A tyrosine lies among leucine and methionine side chains on the strands of a DUF5675 domain-containing protein, near a loop rich in asparagine. This protein is the target, and the binder is a 63-residue minibinder with two helices. All structures and changes in binding described here are computed, not measured.

Target sequence: MELVVLRYNLQNDSTNGMLLQKTSMGYDFLCYTLEDEYRATKVKGETMIPYGCYEIKLRKEGGFHNKYSKRFSDIHDGMLHIVNVPNFEYVLIHCGNTDEHTAGCLLVGDNQENNGLISNGFIGKSSQAYKRIYPPILNALQKEEKVFIEYIHIDSFTNN

Starting binder: NIEEELERELGFAMLTRKNLRRVYKKTRNEELKKIIKKIIKHLEKEIKSLKKKLEENKKKKNQ

This is the structural model for those sequences.
């Protein structure tokens, strides 16, 4: 399974992106994404992960895993862990909006707004998007299929 | 209020589509063009849906 995050809007406090799946027929749009802002030098809790291609594995331990085992008990069988990220630990795909530290994590959602007009980034309908995208990825991982996620960027632009 | 939220969503979706159309025309990366084309198609559907929701919300207020 091949996933792509297209980062299309780099702002001071956050990065807007879009999650897609690459298939034999091209690309399927999955949802919007939100990450920490770009920095040339990593700042803990405030920096998006480096561009590149990373593997996703299941993580069946830690605070998010325990919380999602209760919150999403009908679908949850481990956190989606983006592994081998240079100088980052426990980069996860999870729910949230502007009120949570992302710390390099990938937030998902079905509603986006101009983060340049709203202090701190925002992504909405996060649980709805997560519940939709999680099961296909989990199924691939449970069948021992490798899942990759590639972070790409278009030219920077301001959405005003 | 719901109308203001829908207007912000619509405005940003339209701005994003405009910017992505500009990048689509300028880029020589064929793989990126495929990705952007799919995203623009999604945004066109979303914009149509948001406009419809705004019209429906305005009609309810006038009733």
């Amino acid at each position: 399974m091949e996933l792509v995050v297209l980062r299309y809007n780099l702002q001071n406090d956050s990065t807007n992106g879009m999650l897609l799946q690459k298939t034999s027929m091209g690309y399927d749009f999955l949802c919007y994404t939100l990450e920490d802002e770009y920095r040339a030098t990593k700042v803990k809790g405030e920096t998006m992960i480096p561009y590149g291609c990373y593997e996703i594995k299941l993580r069946k331990e830690g605070g998010f895993h325990n919380k999602y085992s209760k919150r999403f008990s009908d679908i949850h069988d481990g956190m989606l862990h983006i592994v081998n990220v240079p100088n980052f630990e426990y980069v996860l795909i999870h729910c949230g909006n502007t009120d949570e530290h992302t710390a390099g994590c990938l937030l998902v959602g079905d509603n986006q707004e101009n983060n340049g007009l709203i202090s701190n980034g925002f992504i909405g309908k996060s649980s709805q998007a997560y519940k939709r995208i999680y099961p296909p990825i989990l199924n691939a991982l449970q069948k021992e299929e490798k899942v990759f996620i590639e972070y790409i960027h278009i030219d920077s632009f301001t959405n005003n | 209020n719901i109308e203001e939220e829908l207007e912000r969503e619509l405005g940003f979706a339209m701005l994003t589509r405009k910017n992505l159309r500009r990048v689509y025309k300028k880029t020589r990366n064929e793989e990126l063009k495929k990705i952007i084309k799919k995203i623009i198609k999604h945004l066109e559907k979303e914009i149509k849906s948001l406009k419809k929701k705004l019209e429906e919300n305005k009609k309810k207020k006038n009733q």

For binding to the target, is F12S/E31R an upgrade or a downgrade, given that binder Phe12 rests against target Tyr8 and loop residues 112–114, while binder Glu31 pairs with target Lys22 and hydrogen-bonds to Tyr27?

A predicted upgrade, and both mutations carry forward. Ser12 hydrogen-bonds to the backbone of target Asn114, while Arg31 keeps the bond to target Tyr27 and forms a salt bridge with Glu150. Either new polar pairing could explain the gain.

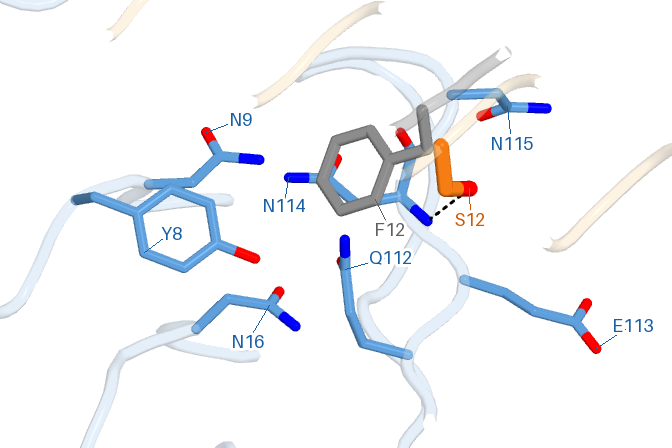
F12S near target Tyr8 and Asn114, with the old side chain gray, the new one orange and target residues blue. Each close-up shows one of several predicted models, with close polar atoms joined by dashes; the discussion ignores those that don't recur across predictions.

Binder Asn29, in the connecting loop, has no steady partner, while binder Glu46 hydrogen-bonds to target Tyr32. Is N29M/E46M a weaker or stronger partner for the target?

Much weaker, the prediction suggests. The binder cannot be placed reliably. Methionine cannot replace glutamate's hydrogen bond, a plausible cause, though the loop mutation may contribute.

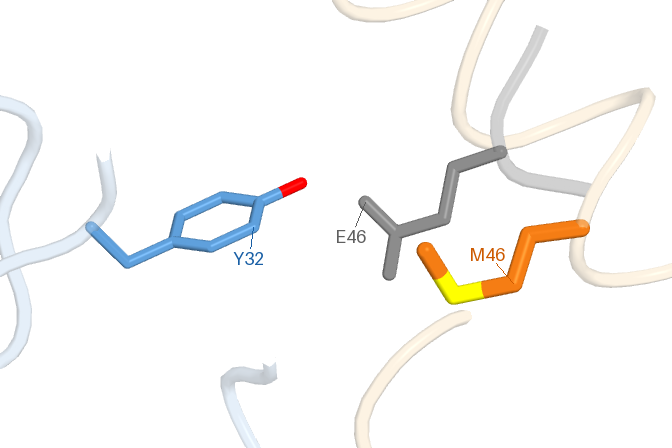
E46M beside target Tyr32.

Where does L20H/E46F land relative to the running best, in which binder Leu20 touches target Met18 and Phe157, and binder Glu46 bonds to target Tyr32?

Far below it, as modelled. The binder sits differently, with His20 taking over the bond to target Tyr32 and Phe46 meeting target Glu113. Exchanging polar and nonpolar character at both positions probably undermines the original fit.

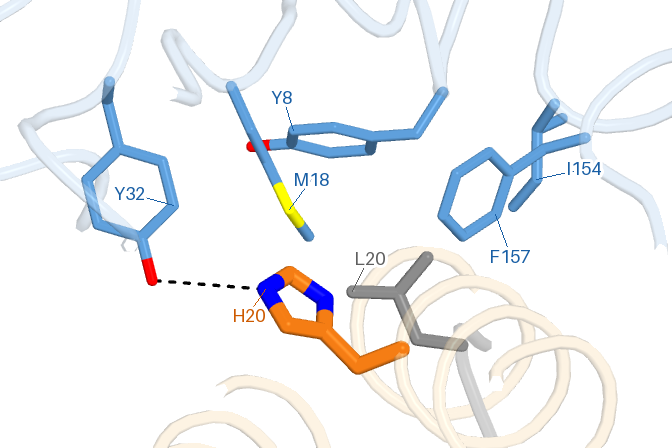
L20H among target Tyr8, Met18 and Tyr32.

Binder Leu15 touches target Asn115, and binder Thr27, in the loop, hydrogen-bonds to target Asp155. Is L15R/T27L an upgrade or a downgrade?

A large predicted downgrade. In an altered pose, Arg15 bonds to the backbone of target Glu113, and Leu27 only grazes target Phe157. Losing threonine's hydroxyl may remove an anchor.

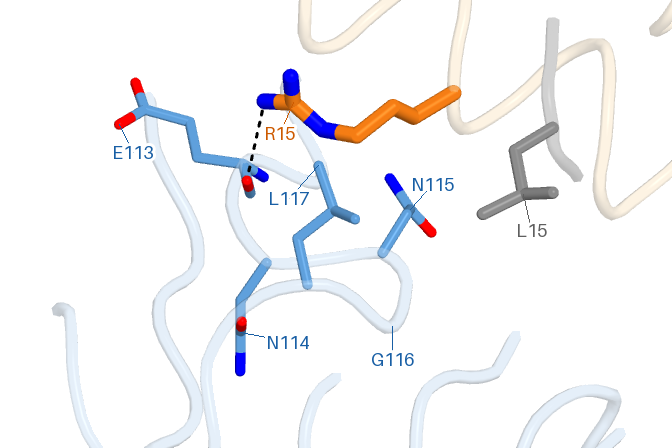
L15R beside target Glu113, Asn115 and Leu117.

On the binder's second helix, Ile35 meets target Leu20 and Tyr27, and His42 meets target Phe29. Does I35M/H42L make a weaker or stronger partner?

Far weaker, by prediction. The pose shifts: Met35 reaches target Phe29, Leu42 finds no lasting contact, and the first helix loses contacts with target Asn111 and Glu113. The original side chains may help align both helices.

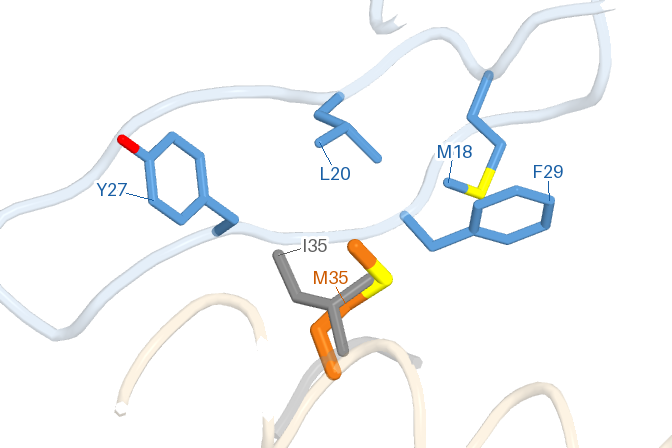
I35M near target Leu20, Tyr27 and Phe29, with the old binder laid onto the new pose.

Where does E9K/L20Y/R22L/E46M land, when binder Glu9 and Glu46 bond to target Asn111 and Tyr32 respectively, binder Leu20 touches target Met18 and Phe157, and binder Arg22 lacks a steady contact?

Far below the running best in the prediction, with no dependable placement. Removing Glu46 again is a reasonable suspect, but these mutations cannot be separated.

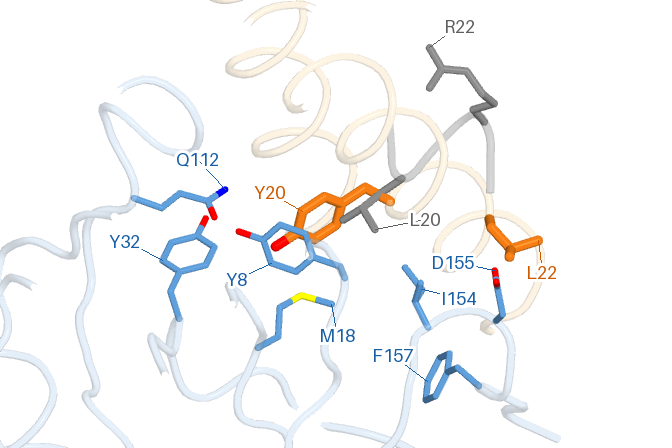
L20Y and R22L with target Tyr8, Met18 and Phe157.

Is E9Y/K38A an upgrade or a downgrade, replacing binder Glu9, bonded to target Asn111, and binder Lys38, which lies against target Tyr27?

A computed upgrade, and the new running best. Tyr9 spreads across target residues 111–113 and Phe122, while Ala38 still touches target Tyr27. Broader packing, less negative charge near target Glu113 or alanine's preference for helices could each help.

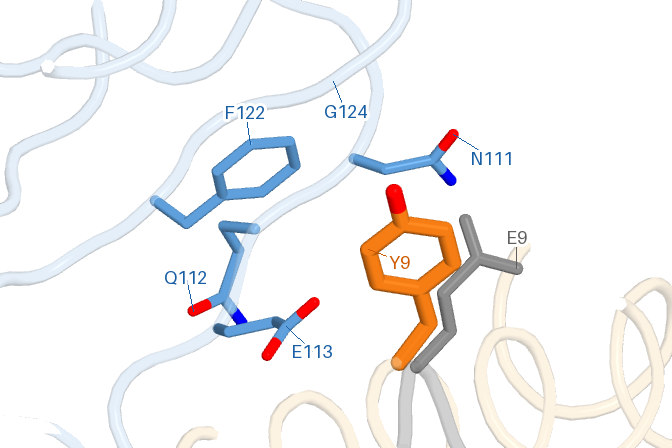
E9Y beside target Asn111, Glu113 and Phe122.

Binder Arg28, in the loop, has no regular partner, and binder Lys34 leans on target Tyr27. Is R28G/K34G weaker or stronger?

Apparently neither, as computed, so it is not kept. Gly34 scarcely reaches target Tyr27, suggesting that the lysine's contact adds little.

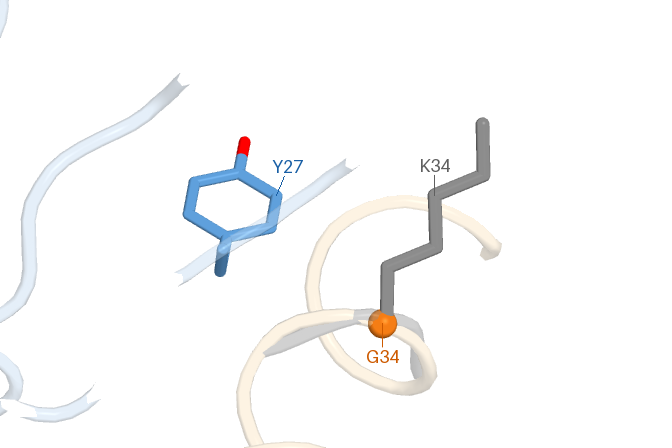
K34G beside target Tyr27.

Binder Leu20 now touches just target Met18, while binder Arg31 engages target Tyr27 and Glu150. Where does L20W/R31M land relative to the running best?

Below it, by prediction. Trp20 reaches target Leu6, Tyr8, Met18, Ile154 and Phe157, but Met31 gives up the salt bridge, and binder Ile35 and Ile39 lose some packing. The lost charge or the bulky ring may outweigh the added contacts.

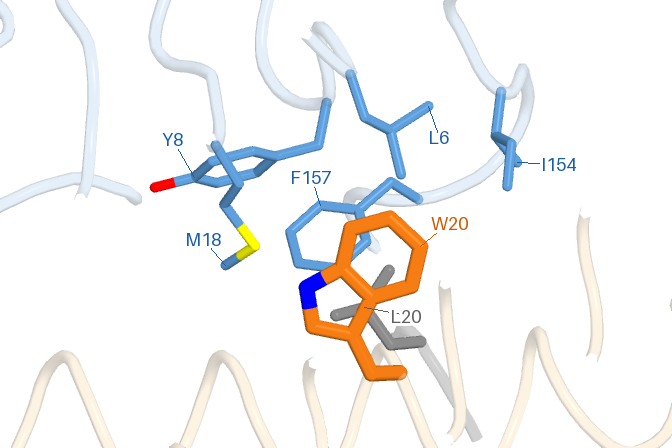
L20W among target Leu6, Tyr8, Met18 and Ile154.

Binder Thr16 touches target Tyr8 and bonds to Gln112 and Asn114. Binder Leu20 and Val23 meet target Met18 and Ile154 respectively, and binder Lys48 has no steady partner. Is T16N/L20F/V23I/K48P an upgrade or a downgrade?

A predicted upgrade, and all four mutations carry forward. Phe20 covers target Leu6, Tyr8 and Met18, Ile23 extends to target Ser156, and Asn16 keeps the bond to target Asn114. Fuller hydrophobic packing is a likely benefit. Pro48 makes no lasting contact, and since proline tends to disrupt helices, it may simply be tolerated.

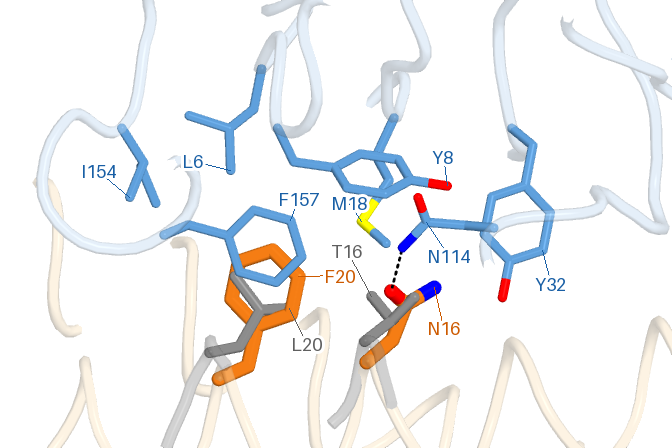
L20F and T16N with target Leu6, Tyr8, Met18 and Asn114.

Is F20Y/L43V a weaker or stronger partner, given that binder Phe20 covers target Leu6, Tyr8 and Met18, and binder Leu43 just brushes target Tyr32?

Weaker, the modelling suggests. Tyr20 trades target Leu6 for Ile154, while Val43 remains marginal. The added hydroxyl probably suits this largely nonpolar patch poorly.

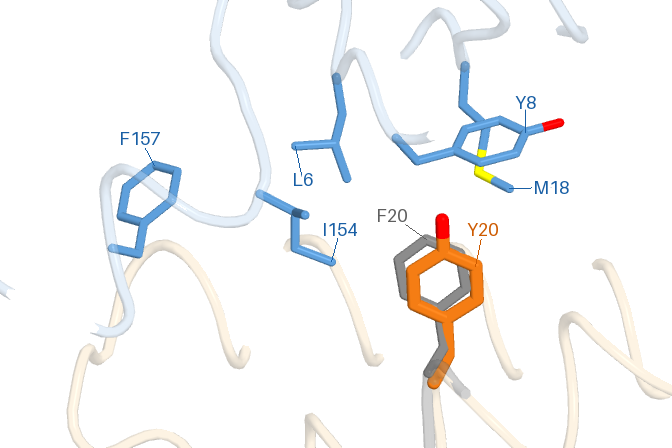
F20Y among target Leu6, Tyr8, Met18 and Ile154.

Where does F20W/I36E land, changing binder Phe20 on that same patch and binder Ile36, which skims target Ile154?

Below the running best, as computed. Trp20 keeps the ring's contacts and adds target Ile154, but binder Tyr9 and Ser12 lose some loop contacts. Tryptophan may nudge the helix, and Glu36 may pay for bringing a charge near target Leu6 and Ile154.

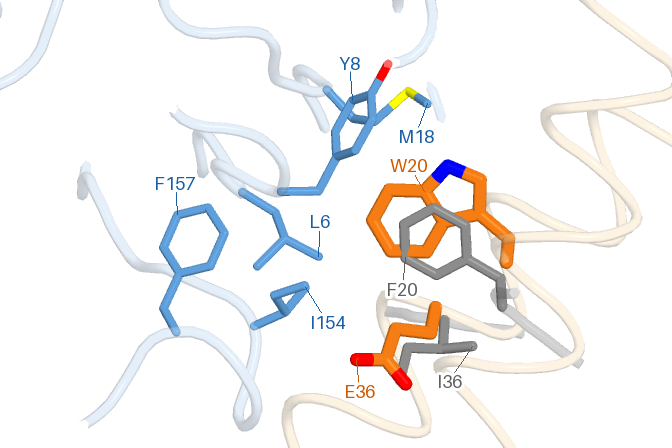
F20W and I36E with target Leu6, Met18 and Ile154.

Binder Arg31 bonds to target Tyr27 and pairs with Glu150, while binder Leu43 hardly reaches target Tyr32. Is R31K/L43V an upgrade or a downgrade?

Neither; a predicted sideways move, and the running best stands. Lys31 loses the hydrogen bond but keeps the salt bridge and packing, so either positive residue seems adequate. The tolerance of Val43 also points to Tyr20 as the likely problem in F20Y/L43V.

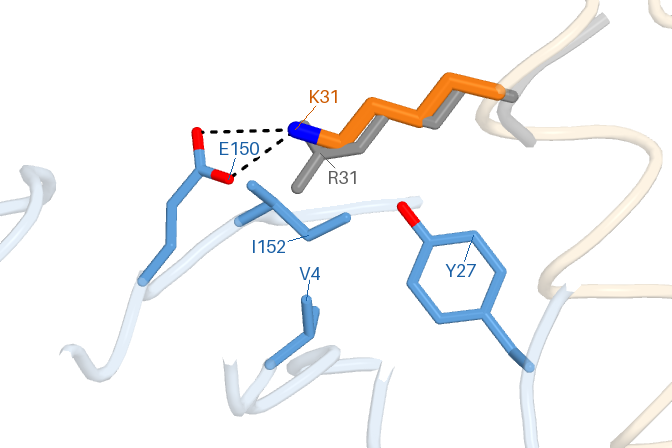
R31K beside target Tyr27 and Glu150.

Binder Tyr9 spans target residues 111–113 and Phe122, and binder Ile23 meets target Ile154 and Ser156. Is Y9N/I23L weaker or stronger?

Apparently neither in the prediction, and it is not adopted. Leu23 keeps the same partners, while Asn9 touches only target Asn111. The tyrosine's broad coverage therefore seems dispensable.

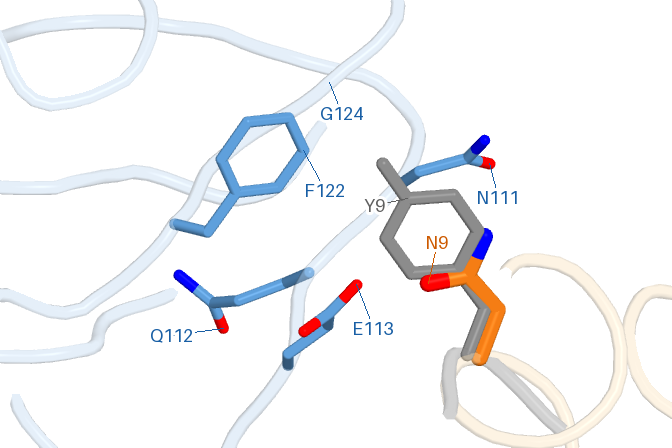
Y9N near target Asn111, Glu113 and Phe122.

Where does F20L/A38I land relative to the running best, whose Phe20 covers target Leu6, Tyr8 and Met18 and whose Ala38 touches target Tyr27?

Below it, as modelled. Binder Leu20 retains only target Met18, while Ile38 reaches target Leu20, Tyr27, Asp28 and Phe29. Lost aromatic packing, crowding at position 38 or both could be responsible.

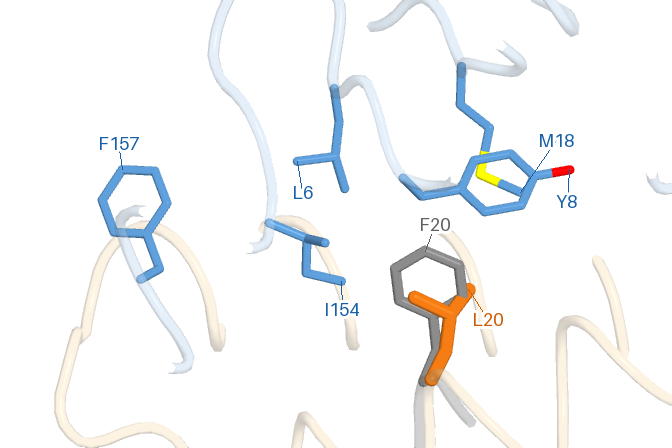
F20L among target Leu6, Tyr8 and Met18.

Binder Asn16 hydrogen-bonds to target Asn114, and binder Ala38 sits against target Tyr27. Is N16M/A38L an upgrade or a downgrade?

A steep predicted downgrade. Met16 exchanges that bond for contact with target Tyr8, Met18 and Tyr32, and Leu38 spreads over target residues 27–29. The extra nonpolar bulk may fit poorly or fail to repay the lost bond.

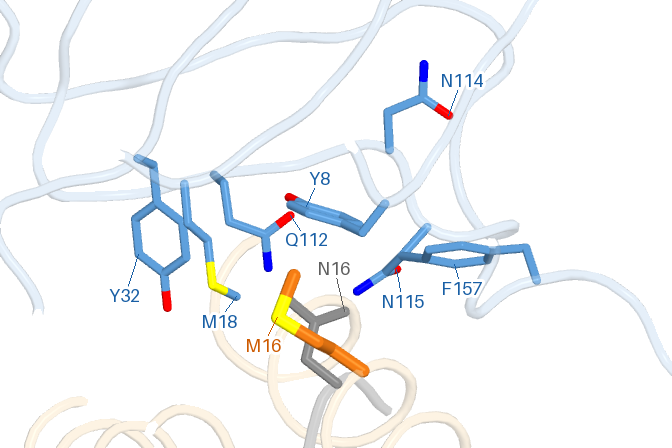
N16M near target Tyr8, Met18, Tyr32 and Asn114.

Is N16Y/F20Y a weaker or stronger partner, replacing binder Asn16 at target Asn114 and binder Phe20 over target Leu6, Tyr8 and Met18?

Much weaker, by prediction. Tyr16 bonds to the backbone of target Asn114, but binder Ser12 loses loop packing, and Tyr20 again leaves target Leu6. The drop exceeds that of F20Y/L43V, suggesting that bulk at position 16 hurts even when it supplies a hydrogen bond.

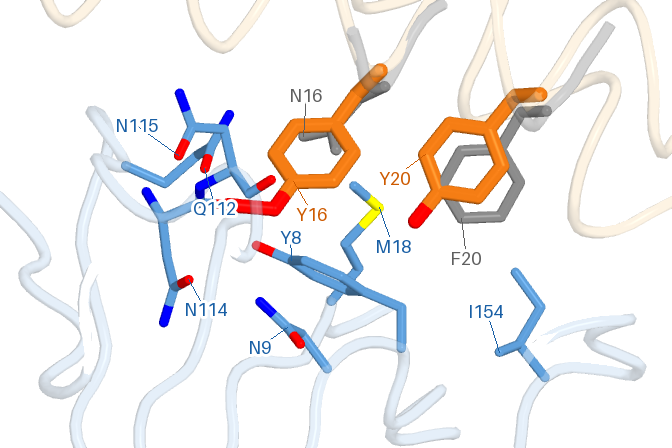
N16Y and F20Y with target Tyr8, Met18, Asn114 and Ile154.

The best design overall is E9Y/F12S/T16N/L20F/V23I/E31R/K38A/K48P, which has a confidently modelled interface and is predicted to bind far better than the start.

Its sequence: NIEEELERYLGSAMLNRKNFRRIYKKTRNERLKKIIKAIIKHLEKEIPSLKKKLEENKKKKNQ

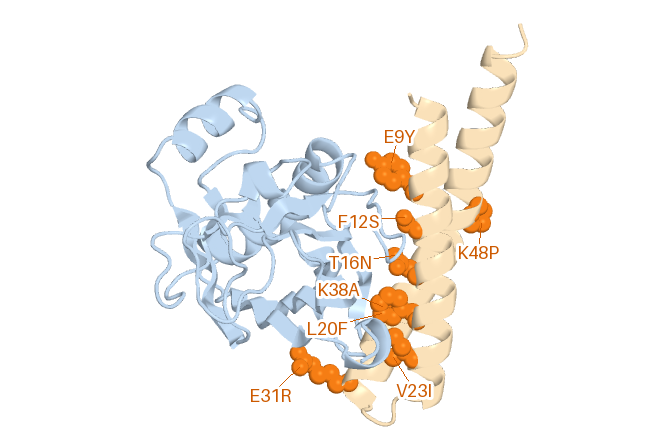
The whole final complex, with the target pale blue, the binder pale orange and side chains that differ from the start as orange spheres.

What does this target want from a binder?

On the first helix, the predictions favor phenylalanine at position 20 over target Leu6, Tyr8 and Met18, and isoleucine or leucine at 23 against target Ile154. They favor small polar residues at 12 and 16 that can bond to target Asn114, while position 9 accepts tyrosine or asparagine.

On the second helix, they favor a positive charge at 31 facing target Glu150 and alanine at 38 beside target Tyr27. They also favor keeping binder Ile35, His42 and Glu46 against target Leu20, Phe29 and Tyr32 respectively.

They discourage tyrosine, histidine or tryptophan at binder position 20, large nonpolar or aromatic residues at 16, leucine or isoleucine at 38, and removal of Glu46. These preferences are inferred from mutations made together, but bulkier side chains repeatedly add contacts without improving predicted binding.